The target is a bacterial phosphoglycolate phosphatase.

Target sequence: MEPKKPQVVIFDLDGTLLNTLDDLADAANKMLRLHGFTPHPTDAYRTFVGDGLFVLIKRITPAHTSKEMLQSCMGVFQREYEGNWNNKTALYPEIDTMLNRLTELQVNIAILSNKPDNYTKKCVGEFLASHDFYPVFGQREHIERKPSPTGALEIAKKLNAAPRSCLFVGDSSVDMKTGNAAGMVSIGVSWGFRTESELLEAGAQHIIHHPLELVRYVTNP

Starting minibinder sequence: SKTRAEILQQAFEANMDEWEELEERLEENEGSEEEADLEAEIKAVEEIMDEIQNRLMAVQMASR

All structures and binding outcomes here were predicted from models of the binder with its target, and none was measured.

The first variant made the changes Arg4Ser and Glu20Asp in the binder's first helix, and predicted affinity fell. Arg4 had formed a salt bridge with target Glu141, whereas serine found no lasting partner. Glu20 had rested against target Lys67 and paired with its charge, but aspartate, one carbon shorter, hardly reached it. Either loss could have been responsible. The starting design remained the template, the best design so far and the basis for the next variant.

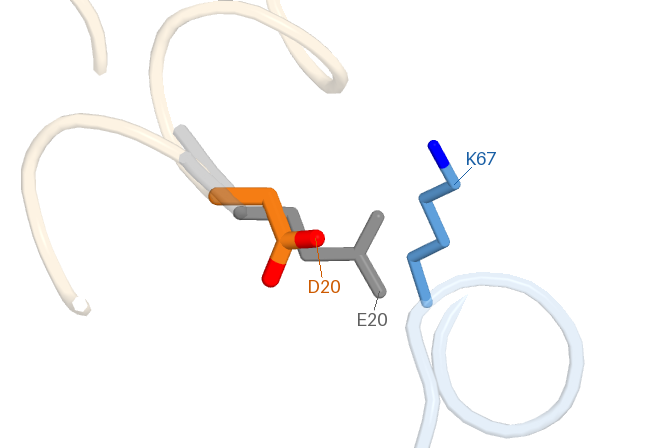
Glu20Asp is shown beside target Lys67, with the old side chain in gray, the new one in orange and the target in blue. The close-ups each come from a single predicted structure, whose polar contacts are dashed; a bond that most other predictions lack is treated as absent in the text.

Gln53Asp and Met57Phe, both in the second helix, together gave weaker predicted binding. Gln53 had lain against target Leu53 and Met74, which the shorter, charged aspartate only grazed. Phenylalanine at binder position 57 kept the contact that methionine had made with target Tyr119. Lost packing at position 53 was a plausible cause, but the rigid ring could also have contributed.

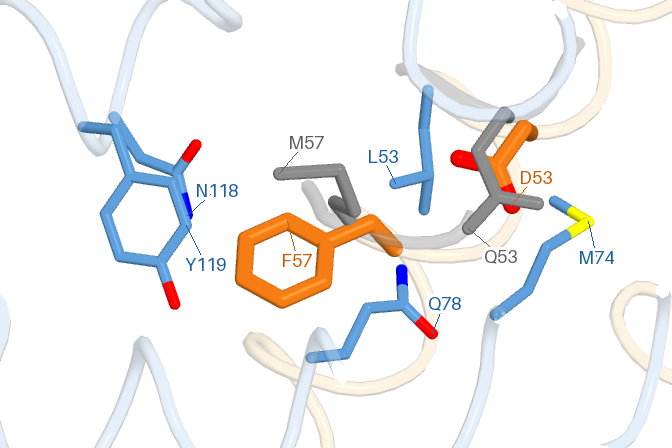
Met57Phe and Gln53Asp are shown with target Leu53, Met74, Gln78, Asn118 and Tyr119.

With Glu27Asp and Met61Leu, predicted affinity was essentially unchanged, and the template was kept. Either acid at binder position 27 only brushed target His64. Near the end of the second helix, leucine preserved methionine's packing against target Asn118 and Tyr119 but lost Lys122, suggesting that this last contact was dispensable here.

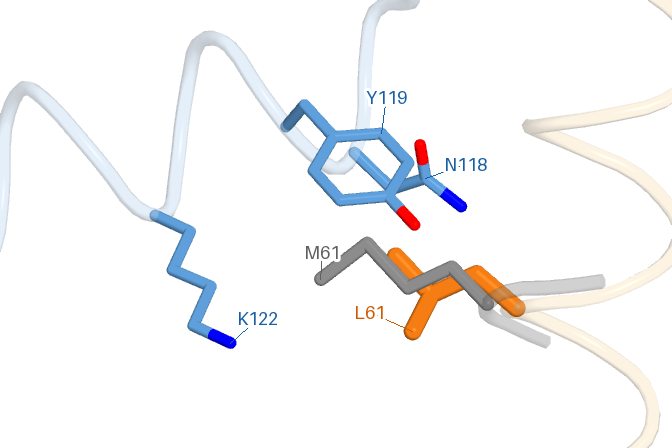
Met61Leu is shown with target Asn118, Tyr119 and Lys122.

The calculation strongly disfavored Met57Pro combined with Met61Leu. Proline retained little of the contact between binder Met57 and target Tyr119, and the binder moved to a different position. Leu61 now lay against target Tyr81, Glu82, Trp85 and Tyr119, and binder Gln60 and Ala62 picked up contacts too. Since Met61Leu had been tolerated in the previous pair, proline was the likelier cause. It lacks the amide hydrogen needed for a helical hydrogen bond and may have distorted the second helix.

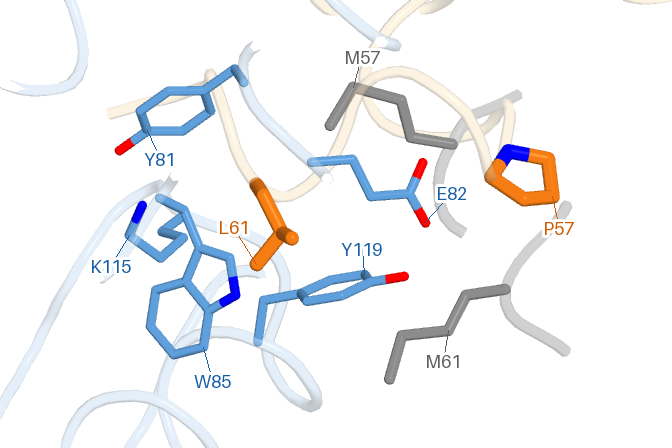
Met61Leu and Met57Pro are shown with target Tyr81, Glu82, Trp85, Lys115 and Tyr119, with the old binder overlaid on the new pose.

A variant carrying Met16Leu and Met61Ile was inferior by the score. In the first helix, Met16 had nestled among target Phe54, Lys67, Leu70 and Gln71, and leucine no longer reached Leu70. Isoleucine at binder position 61 gave up target Lys122, as leucine had done without evident cost. Branched side chains may have followed these surfaces less well than flexible methionine, although the two effects could not be separated.

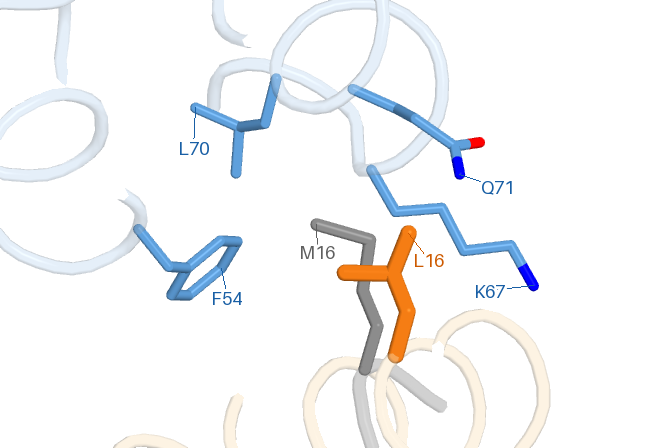
Met16Leu is shown with target Phe54, Lys67, Leu70 and Gln71.

Arg4Tyr together with Asn54Trp was expected to hurt binding. Tyrosine gave up the salt bridge to target Glu141 and made no stable contact in its place. In the second helix, Asn54 had hydrogen bonded to target Gln139 and the backbone of Asn114. Tryptophan traded those bonds for broader packing on target Leu53, Lys115, Pro116 and Tyr119, while binder Met57 moved from target Tyr119 to Tyr81. The added surface apparently did not repay the lost polar interactions.

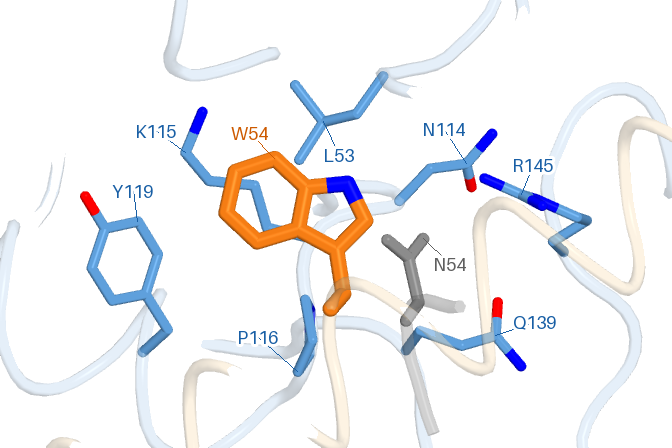
Asn54Trp is shown with target Leu53, Asn114, Lys115, Pro116, Tyr119 and Gln139.

Ala58Ser and Gln60Arg came next, and predicted affinity rose. The backbone of binder Ala58 had already hydrogen bonded to target Asn118. Serine kept that bond and added another through its hydroxyl, with very little extra bulk. Gln60 had only skimmed target Gln78, and arginine made no persistent contact. The new hydrogen bond offered the simplest explanation, though neither change was tested alone. Both were carried forward in the new template.

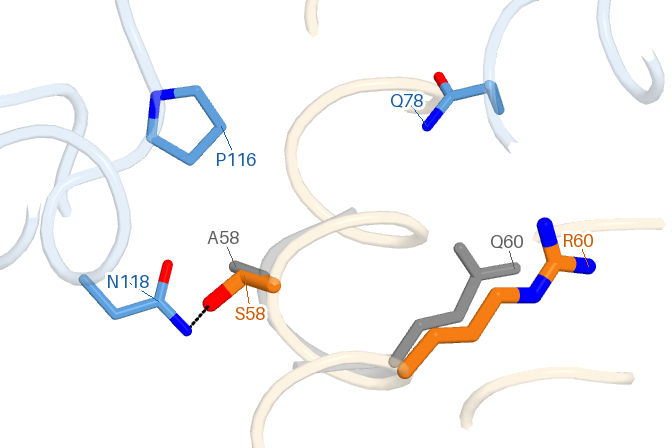
Ala58Ser and Gln60Arg are shown with target Gln78, Pro116 and Asn118.

On this template, Met57Phe alone made predicted binding much weaker. The ring kept methionine's contacts with target Gln78, Pro116 and Tyr119 and added Glu82. Elsewhere, however, binder Met61 came away from target Asn118 and Lys122, and binder Glu27 lost a hydrogen bond that it made to target His64 in this template. The stiffer, bulkier side chain may have kept its neighbors from settling, which also cast suspicion on it in the earlier pairing with Gln53Asp.

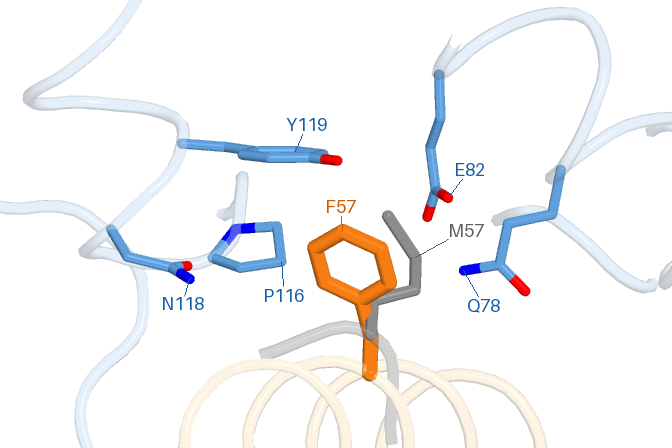
Met57Phe is shown with target Gln78, Glu82, Pro116, Asn118 and Tyr119.

When Asp17Trp was paired with Arg64Ile, predicted affinity fell sharply. Asp17 in the first helix had formed a salt bridge with target Lys67, and Arg64 at the binder's tail had formed one with target Glu82. Tryptophan could only lean on the lysine, and isoleucine held no contact. Binder Lys43 also ended up near target Lys177, another positive charge. Poorer charge matching probably accounted for the decline.

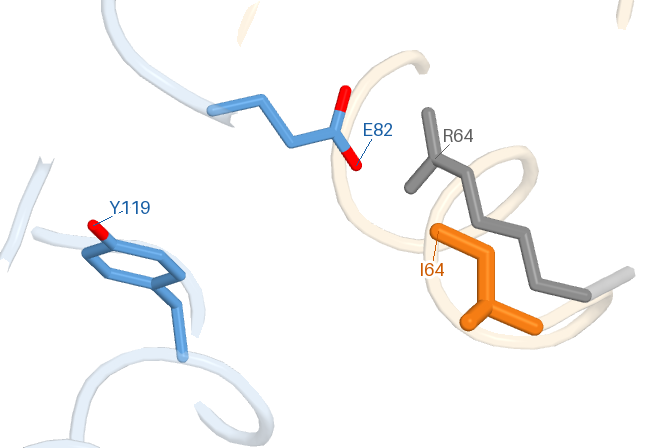
Arg64Ile is shown with target Glu82 and Tyr119.

The single change Asn54Ile was far inferior by the score. Isoleucine still touched target Gln139, but its hydrocarbon side chain could not reproduce asparagine's hydrogen bonds to that residue and the Asn114 backbone. Binder Ser58 also lost its backbone bond to target Asn118. Together with the tryptophan variant, this suggested that position 54 needed a compact polar group.

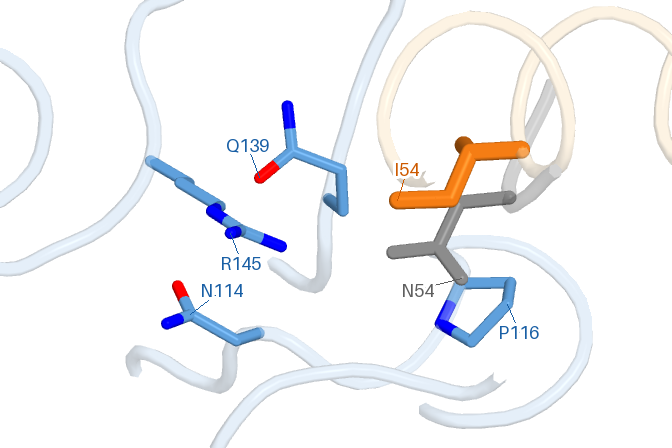
Asn54Ile is shown with target Asn114, Pro116, Gln139 and Arg145.

Glu13Leu left predicted binding about level and was not adopted. Both side chains sat at the edge of the first helix's contact surface, in only glancing contact with target Gln71. The hydrogen bond from binder Glu27 to target His64 disappeared here too, implying that it was worth little.

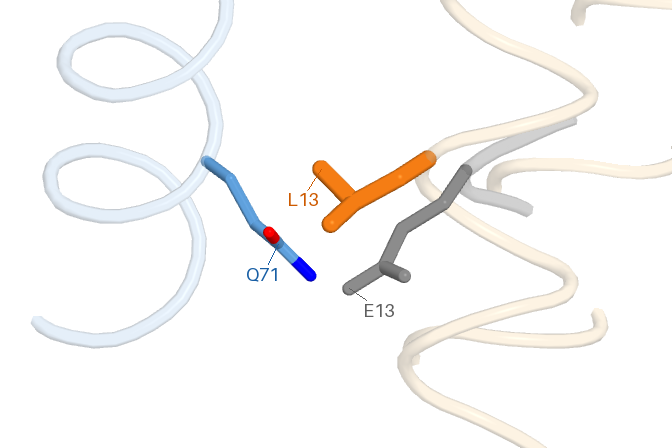
Glu13Leu is shown with target Gln71.

Ser58Asn was disfavored by the calculation. Although also polar, asparagine settled against target Pro116, and both the side-chain and backbone hydrogen bonds to target Asn118 were lost. Binder Met61 parted from target Lys122 as well. In this arrangement, serine's short reach seemed to suit the site better.

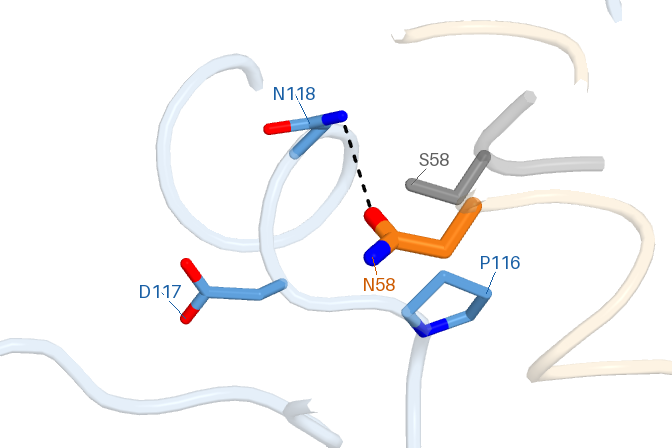
Ser58Asn is shown with target Pro116, Asp117 and Asn118.

Gln10Leu was expected neither to help nor to hurt appreciably. Neither residue at this first-helix position engaged the target in a sustained way, so the added hydrophobic surface presumably had nothing to pack against. The template stayed as it was.

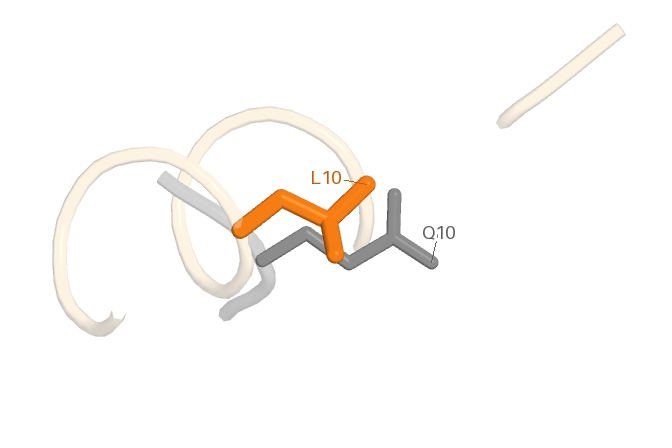
Gln10Leu is shown with no target residue near enough to be drawn.

With Phe12Trp, predicted binding became much stronger. Like phenylalanine, tryptophan in the first helix lay against target Gln71 and Met74, but the binder shifted. In the second helix, Glu47 gained packing against target Arg145, while Asp50 gained packing against target Leu53 and a hydrogen bond to the Phe54 backbone. In exchange, binder Arg4 lost its salt bridge to target Glu141, and binder Met16 left target Leu70 and Gln71. The larger ring appeared to act by reseating the binder, with benefits on the other helix. This variant became the template.

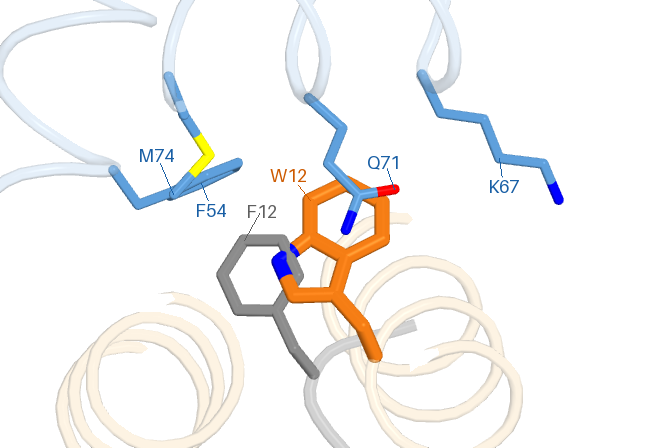
Phe12Trp is shown with target Phe54, Lys67, Gln71 and Met74.

Trp12Gln and Met16Trp moved the tryptophan one helical turn along, and predicted affinity dropped steeply. Gln12 lost hold of target Gln71 and Met74, while Trp16 spread over both of them as well as Phe54, Lys67 and Leu70. The binder shifted again, and its Gln9 and Gln53 lost their hydrogen bonds to target Gln71. Even with extensive contacts, a large ring at position 16 did not seem able to substitute for one at position 12.

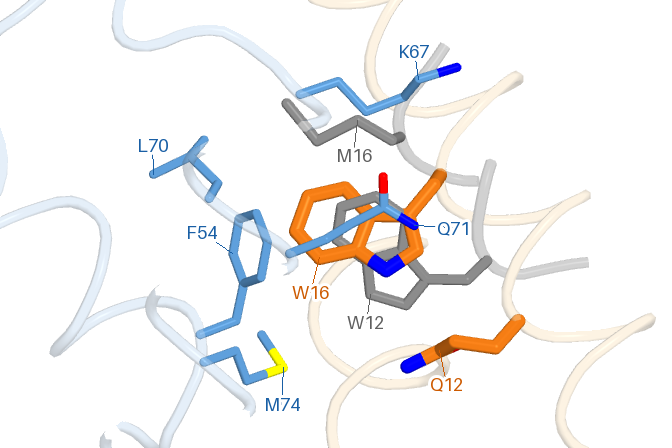
Met16Trp and Trp12Gln are shown with target Phe54, Lys67, Leu70, Gln71 and Met74.

The combination of Trp12Glu and Glu47Arg was heavily disfavored. Glutamate made only faint contact with target Gln71 and Met74, where the ring had packed. At binder position 47, reversing the charge removed both the salt bridge and the packing with target Arg145. The binder moved, and its Gln9 and Gln53 again lost their bonds to target Gln71. Each change plausibly removed an anchor from its own helix.

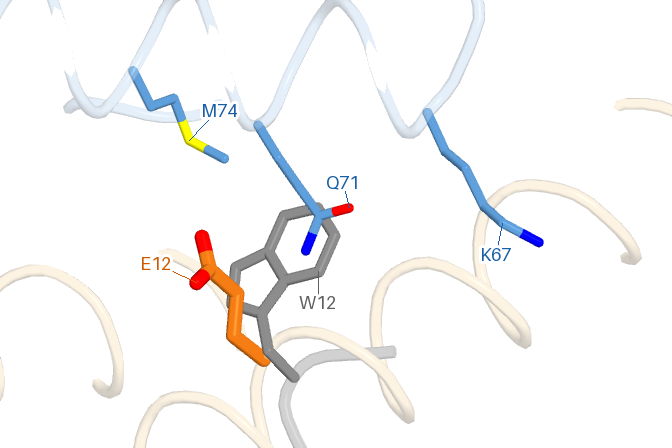
Trp12Glu is shown with target Lys67, Gln71 and Met74.

Glu47Gln with Asp50Val was expected to hurt binding greatly. Both binder acids had formed salt bridges with target Arg145, and Asp50 had also accepted hydrogen bonds from the backbone of target Leu53 and Phe54. Glutamine bonded instead to the backbone of target Arg140 and Ile143, while valine offered Leu53 and Phe54 only packing. Binder Trp12 also lost contact with target Met74. Although binder Glu46 took up a salt bridge with Arg145, it apparently could not replace the original acidic pair.

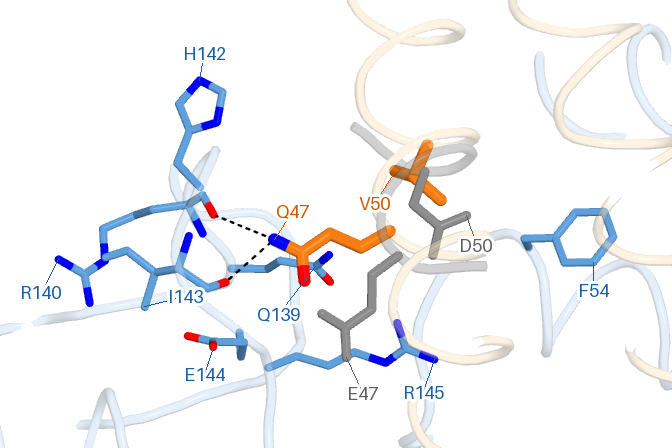
Asp50Val and Glu47Gln are shown with target Phe54, Arg140, Ile143 and Arg145.

The best design overall was the template carrying Phe12Trp, Ala58Ser and Gln60Arg. Its predicted binding was much stronger than that of the starting design, and its interface was modeled with confidence.

Final sequence: SKTRAEILQQAWEANMDEWEELEERLEENEGSEEEADLEAEIKAVEEIMDEIQNRLMSVRMASR

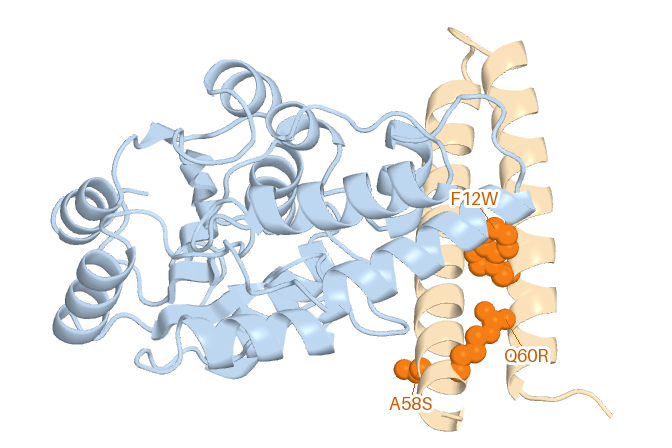
The whole final complex is shown with the target in pale blue, the binder in pale orange and the side chains that differ from the start as orange spheres.

Against this target, the predictions favored a large aromatic side chain on the binder's first helix and well-placed acids on its second. Tryptophan at position 12, against target Gln71 and Met74, was the only gain traced to a single change. Glu47 and Asp50 matched target Arg145, with Asp50 also bonding to the backbone of Leu53 and Phe54. In the final model, binder Met16, Trp19, Glu46 and Met49 surrounded target Phe54, although of these only Met16 was varied. Binder Gln9 and Gln53 hydrogen bonded to target Gln71, and binder Asp17 and Arg55 paired with target Lys67 and Glu141, respectively.

Farther along the second helix, the calculation preferred compact, polar Asn54, flexible Met57 and small Ser58, which arrived together with Arg60. These preferences were less certain for the final design because they emerged before the binder shifted. In the final model, Asn54 bonded to target Gln78, Met57 lay against target Gln78 and Arg79, Ser58 had no steady contact, and Arg64 sat near the like charge of target Arg79.

The predictions argued against phenylalanine at binder position 57, isoleucine at 54 and asparagine at 58. They also disfavored paired changes that put proline in the second helix, removed Trp12 or stripped away salt bridges. Changes at peripheral positions 10, 13 and 27 made little difference, and extra hydrophobic bulk was generally disfavored when it replaced a side chain's hydrogen bonds or charge pairing.